The target is an HTH hxlR-type domain-containing protein.

Target sequence: MAMLSHMPRRSYDQYCAVARALDAVGERWSLLIVRELLDGPRRYTDLHADLPGVSTDILATRLKQLEGEGVVERRKLERPANAVVYQLTERGLRLRRVVDALGAWGLDDLGEPRPTDAVREHWVTGGPSVAPTG

Starting nanobody, numbered sequentially along its chain: QVQLQESGGGLVQAGGSLRLSCAASGNTSSIYAYGWYRQAPGKEREFVASILTKGGAVYADSVKGRFTISRDNAKNTVYLQMNSLKPEDTAVYYCAVKDLKRGDYFSGFDYWGQGTQVTVSS

Modelled complex:
């Protein structure tokens, strides 16, 4: 049973590029994890903090699934950090346009922040922007 | 192309107020968000507030309750009302816009103003 978390997710078994994409990244949380890795590597605890509502078990499972799909990879930082980080692979980085399309599509539903909404600056600002340099 | 012009900066005593304005011109029809950023000397640029042209506003924690972003879509203008100013608010303030035709949704802001200096003396 422990090996199930490292196996590919079951397929829709449809000869369709959209269905294949959903086989890889269609699980709950998966594309939000991709969103959080668009700007570079993150430690597990930082990822968890920016995915409010996800359990540690679910996050760990999704990360292993995304690793198995070649979307995410683990990397060990050298000292002094000596920490494991997650980052998008080259294949995973191509999901930027998918996440952007979801954001553009979802924009009409965003509305006003609700009192119960979590907010993170980078969800509003996007990735780093180069302001005019002085 | 979109051009942004900030105004309203200046010198003010702690506890005082200022209102910044930023007018967008050029191809403005697909602007969907305005933002304010600030940068103090020797520090990285810092998010202050943003507002959707058809939605609500988001604020940095350091300014919540003191600053209010608003917009006038007919004039393509965004405002930042800054109350209860502190010396820590001293910075160059930049306005910025997100444009559906220009950038990706999760990229940063697409066009930037030249900035306006705000100096808060104690």

All structures and binding changes here are computed predictions, unconfirmed by measurement.

## Trial 1

The binder's Leu52, in CDR2, rests against the target's Leu107 and Leu110. Does tyrosine in place of Leu52 improve predicted binding?

Yes, predicted binding goes up, and this becomes the running best. Tyr52 keeps both contacts and adds the target's Val124, while the binder's Leu100 and Phe109 also gain contacts. The larger ring probably spans this hydrophobic patch better.

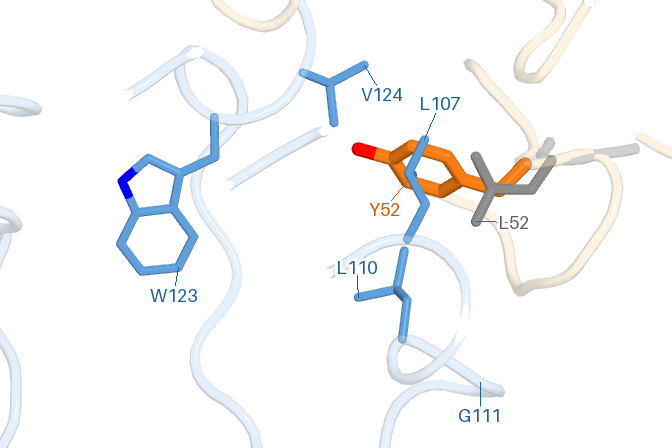
Tyrosine in place of Leu52 near Leu107, Leu110 and Val124, with the old side chain gray, the new orange and target residues blue. Dashes in these pictures mark polar contacts in a single prediction; the text counts only contacts that most of the models share.

## Trial 2

In CDR3, Ser107 grazes the target's Arg96 and Gly127, and Phe109 leans on its Val124. Is there any penalty from lysine in place of Ser107 with isoleucine in place of Phe109?

Yes, a penalty is predicted. Lys107 only brushes the target's Gly126, and Ile109 its Thr125. Losing the ring against Val124 may matter, though either replacement could be responsible.

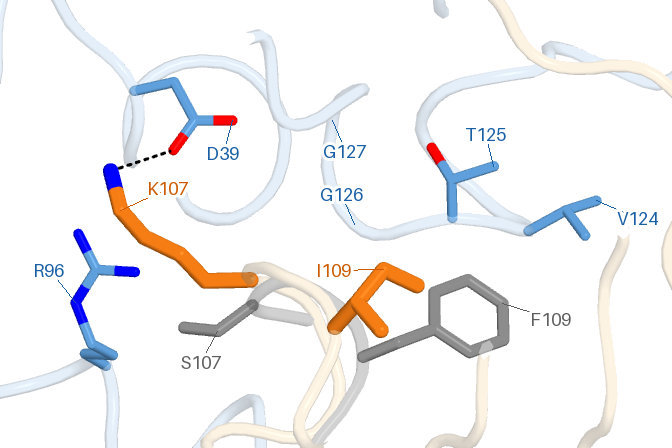
Lysine in place of Ser107 and isoleucine in place of Phe109, with target Arg96, Val124 and Thr125.

## Trial 3

Val58, in CDR2, contacts the target's Val119 and Val124. What would you anticipate from isoleucine in place of Val58?

A decline in predicted binding. Ile58 keeps both partners, but the binder's Leu100 and Phe109 lose contacts as its Phe106 and Trp112 gain others. The extra bulk may shift how the binder sits.

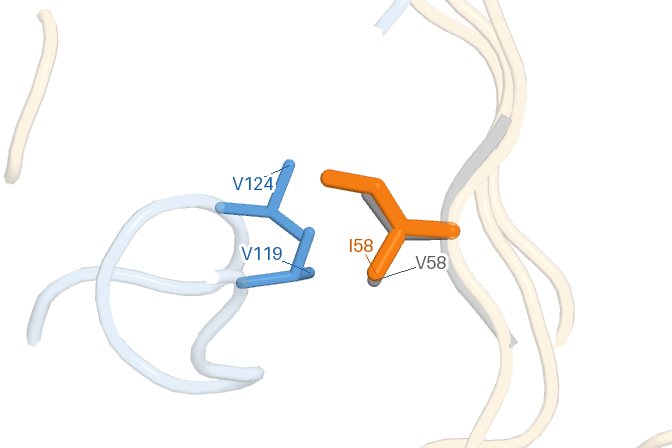
Isoleucine in place of Val58, with target Val119 and Val124.

## Trial 4

Gly56, in CDR2, skims the target's loop at Gly111, Glu112 and Pro113. How would you describe the impact of isoleucine in place of Gly56?

Strongly negative, by prediction, and no reliable complex emerges. A branched side chain may not fit here, or the binder's loop may need glycine's backbone freedom.

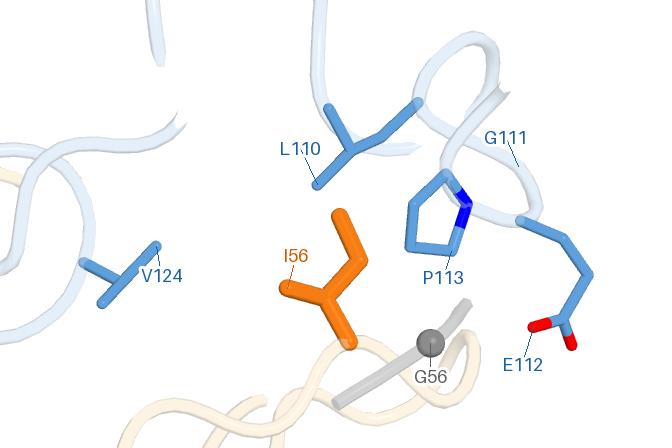
Isoleucine in place of Gly56, with target Gly111, Glu112 and Pro113.

## Trial 5

In CDR1, Tyr32 meets the target's Leu107, while Ala33 has no steady partner. True or false: phenylalanine in place of Tyr32 with leucine in place of Ala33 changes binding very little.

False; predicted binding improves, and both join the running best. Phe32 retains the target's Leu107 and Leu33 reaches its Val124, although the binder's Leu100 and Phe109 lose their hold on those residues. Fuller hydrophobic coverage may explain the gain, but neither replacement is tested alone.

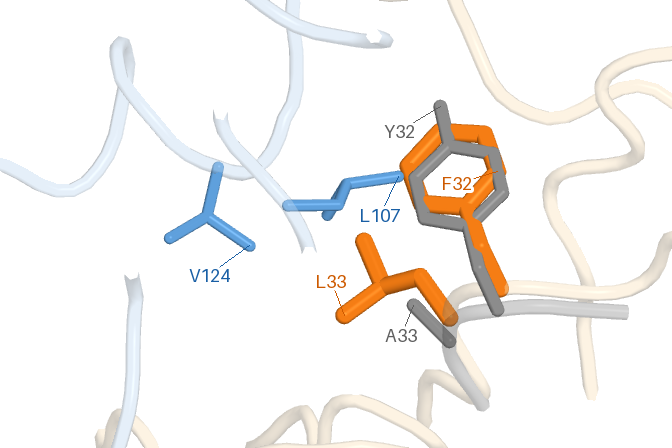
Phenylalanine in place of Tyr32 and leucine in place of Ala33, with target Leu107 and Val124.

## Trial 6

The binder's Tyr52 covers the target's Leu107 and Leu110, and Leu100 in CDR3 touches the target's Ala104. Would asparagine in place of Tyr52 with serine in place of Leu100 make a stronger or weaker candidate?

Much weaker, the prediction suggests. Asn52 keeps only Leu107, and Ser100 has no steady contact. Small polar side chains probably leave this nonpolar surface poorly covered.

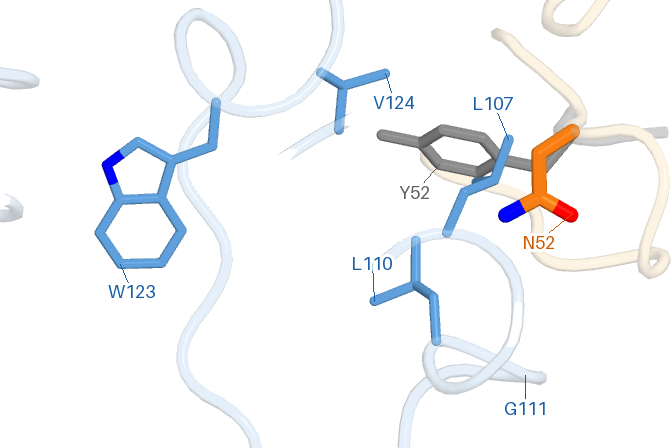
Asparagine in place of Tyr52, with target Leu107, Leu110 and Val124.

## Trial 7

In CDR3, Lys98 hydrogen-bonds to the backbone of the target's Val124. Phe106 nestles against the target's Arg35, Val99 and Asp100, with backbone hydrogen bonds to Asp100 and Gly127. Does tyrosine in place of Lys98 with tryptophan in place of Phe106 improve binding?

No, predicted binding is far worse, with no dependable placement on the target. Tyrosine may forfeit lysine's hydrogen bond, tryptophan may overfill the site, or both.

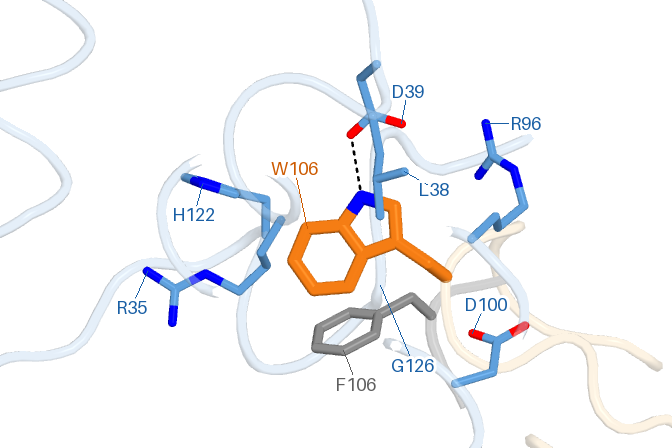
Tryptophan in place of Phe106, with target Arg35, Leu38 and Asp100.

## Trial 8

The binder's Lys98 bonds to the target's Val124 backbone, and Asp104 in CDR3 forms a salt bridge with the target's Arg97 while lying against its like-charged Asp100. Is there any penalty from tyrosine in place of Lys98 with histidine in place of Asp104?

Yes, a large predicted penalty, again without a trustworthy complex. Tyr98 is shared with the previous trial, making it the natural suspect, though it is never isolated.

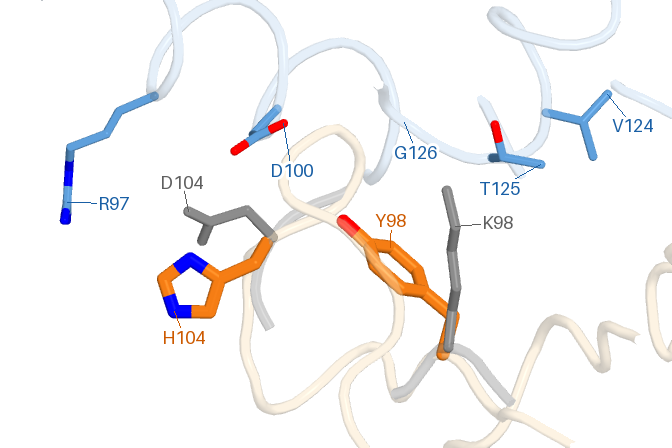
Tyrosine in place of Lys98 and histidine in place of Asp104, with target Arg97, Asp100 and Val124.

## Trial 9

The binder's Val58 contacts the target's Val119 and Val124, while its Phe109 now only grazes Val124 and Thr125. What would you expect from threonine in place of Val58 with leucine in place of Phe109?

A steep predicted decline. Thr58 loses Val119, and Leu109 merely brushes the target's Thr125 and Ser129. A hydroxyl may sit poorly between two valines, though the lost ring could also contribute.

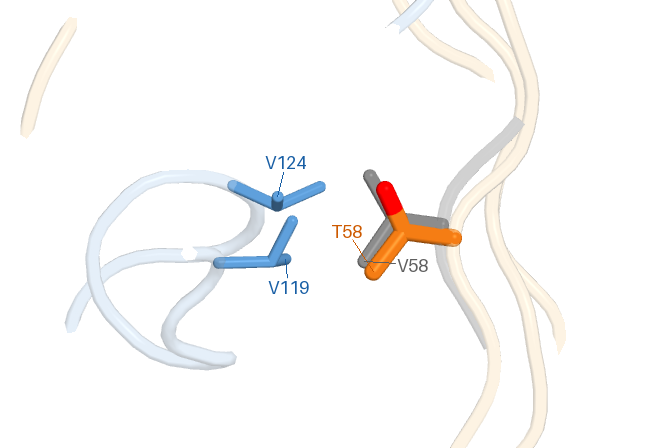
Threonine in place of Val58, with target Val119 and Val124.

## Trial 10

Ala57, in CDR2, lightly touches the target's Pro113, and the binder's Ser107 skims the target's Asp100 and Thr125 through Gly127. How would you rate proline in place of Ala57 with glycine in place of Ser107?

Positive, according to the prediction, and both enter the running best. Pro57 settles against Pro113, while Gly107 stays in faint contact. Proline may add packing and stiffen its loop, and glycine may ease a turn, but their shares are unknown.

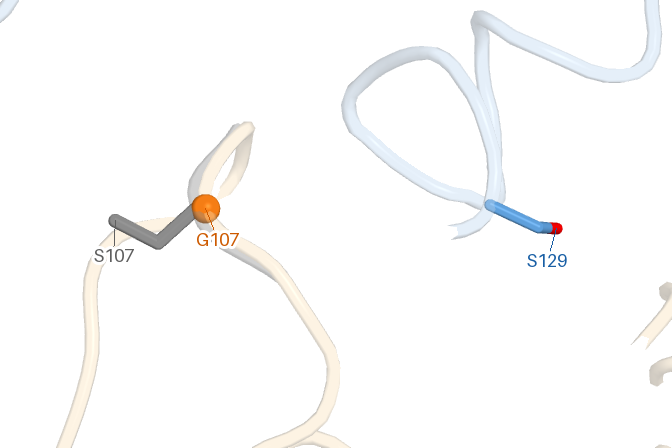
Glycine in place of Ser107, with target Ser129.

## Trial 11

Thr53, in CDR2, has no steady target contact. True or false: compared with the running best, valine in place of Thr53 changes binding very little.

True, as modelled, so Thr53 stays. Val53 finds no steady partner either, which probably explains the indifference.

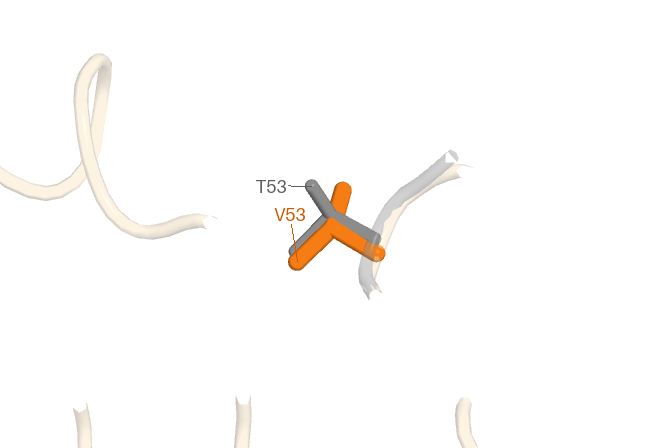
Valine in place of Thr53, with no target residue close enough to draw.

## Trial 12

The binder's Phe32 touches the target's Leu107, and Tyr105 in CDR3 lies along the target's Asp100, Gly103 and Leu107. Would tryptophan in place of Phe32 with arginine in place of Tyr105 be stronger or weaker?

Far weaker, by prediction. Trp32 keeps Leu107. Arg105 hydrogen-bonds to the Gly103 backbone and touches the target's Ala104 and Leu107, but leaves Asp100. The binder's Leu100 and Asp104 also lose contacts, so one or both replacements may disturb neighboring packing.

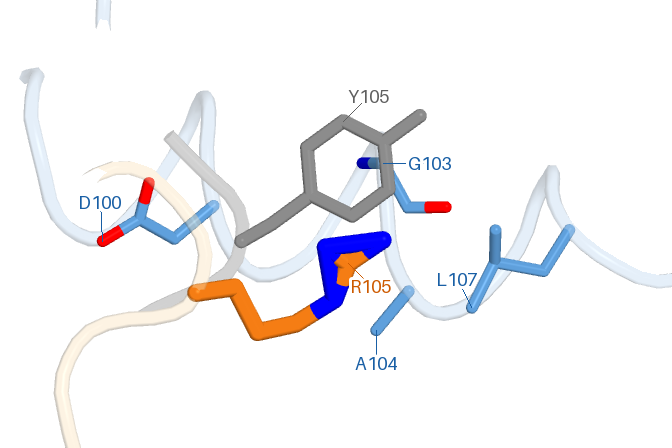
Arginine in place of Tyr105, with target Asp100, Gly103, Ala104 and Leu107.

## Trial 13

The binder's Phe32 and Tyr52 share the target's Leu107, and Tyr52 also reaches Leu110 and Val124. Does isoleucine in place of Phe32 with lysine in place of Tyr52 improve binding?

No, predicted binding falls sharply, and no credible complex forms. Removing both rings while bringing a charge to this hydrophobic patch is the likely cause.

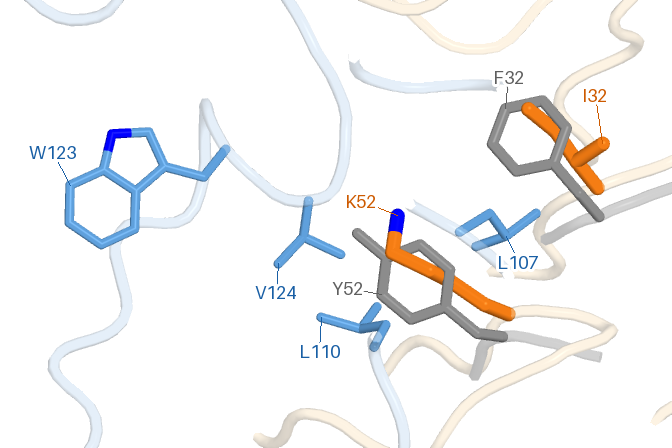
Lysine in place of Tyr52 and isoleucine in place of Phe32, with target Leu107, Leu110 and Val124.

## Trial 14

The binder's Tyr52 spans the target's Leu107, Leu110 and Val124, and its Asp104 adjoins the target's Asp100. Is there any penalty from leucine in place of Tyr52 with tyrosine in place of Asp104?

Yes, a heavy one is predicted. Leu52 holds only Leu110, while Tyr104 stays against Asp100. The binder's Lys54 loses its salt bridge to the target's Asp108, and Lys98 moves its hydrogen bond from Val124 to Thr125. Undoing the first trial's gain probably contributes.

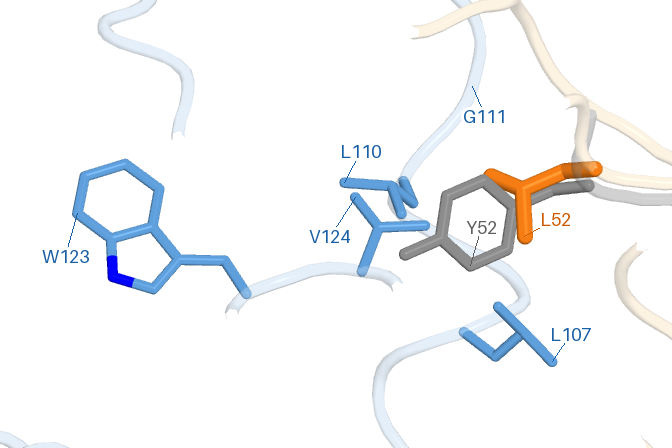
Leucine in place of Tyr52, with target Leu107, Leu110 and Val124.

## Trial 15

The binder's Phe32 and Tyr52 together cover the target's Leu107, Leu110 and Val124. What would you anticipate from alanine in place of Phe32 with leucine in place of Tyr52?

A large predicted decline. Ala32 scarcely reaches Leu107, and the binder's Leu52, Phe47 and Lys98 all lose Val124. New backbone hydrogen bonds elsewhere apparently cannot make up for the missing rings.

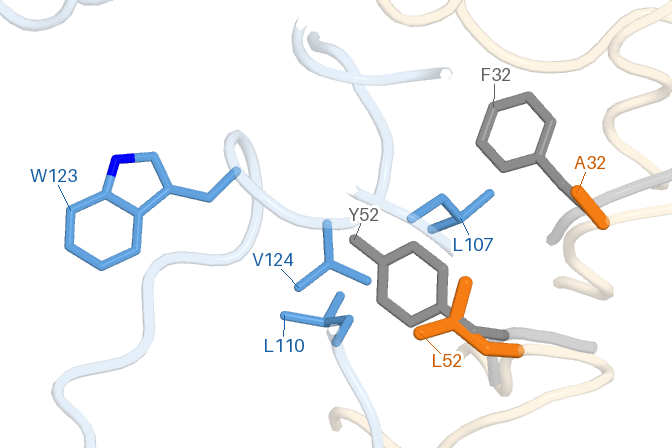
Leucine in place of Tyr52 and alanine in place of Phe32, with target Leu107, Leu110 and Val124.

## Trial 16

In CDR3, Asp104 sits against the target's like-charged Asp100, and Asp110 has no steady partner. How would you describe the impact of glycine in place of Asp104 with asparagine in place of Asp110?

Negligible, by prediction, so neither is kept. Gly104 only grazes Asp100, Asn110 remains without a partner, and the binder's Leu100 regains the target's Leu107. Relief from repulsion may be offset by lost packing.

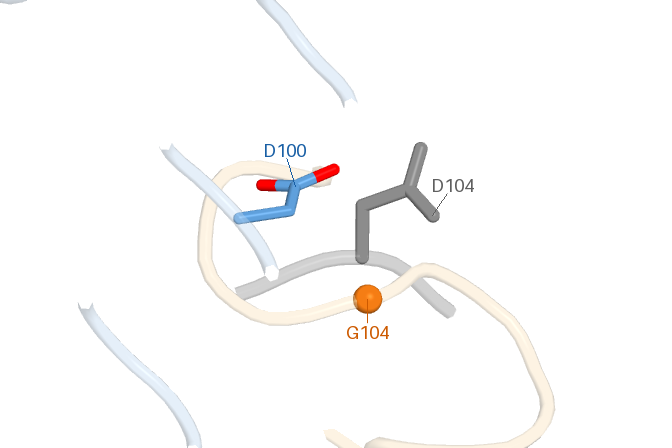
Glycine in place of Asp104, with target Asp100.

## What the predictions favor

The overall best comes from Trial 10. It carries Phe32, Leu33, Tyr52, Pro57 and Gly107, and is predicted to bind far better than the start.

Final sequence: QVQLQESGGGLVQAGGSLRLSCAASGNTSSIFLYGWYRQAPGKEREFVASIYTKGGPVYADSVKGRFTISRDNAKNTVYLQMNSLKPEDTAVYYCAVKDLKRGDYFGGFDYWGQGTQVTVSS

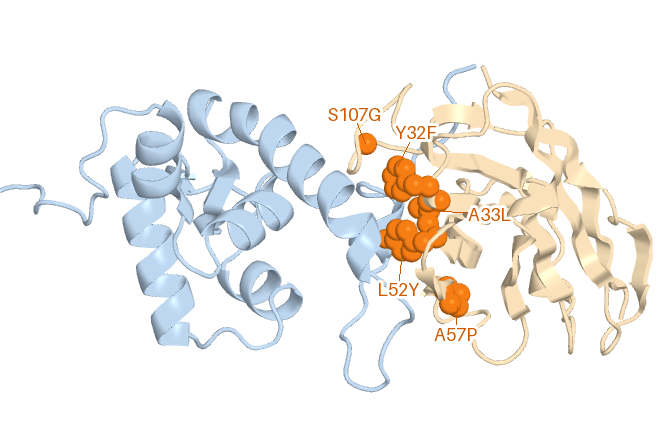
The final complex, with the target pale blue, the binder pale orange and side chains that differ from the start as orange spheres.

The predictions favor broad hydrophobic coverage of the target's Leu107, Leu110 and Val124, supplied by the binder's Phe32, Leu33, Phe47 and Tyr52. Tyrosine at 52 has the most direct support. Nearby, they favor glycine at binder position 56, valine at 58 and, as part of a pair, proline at 57 against the target's Pro113.

The modelled interface also rests on the binder's Leu100, Tyr105 and Phe106 along the target's helix from Val99 to Leu107. Lys98 bonds to the target's Val124 backbone, and Lys54 pairs with its Asp108.

Avoid added bulk at binder positions 56 and 58. On the evidence of paired replacements, also avoid small, polar or charged side chains on the hydrophobic patch, and be wary of replacing Lys98.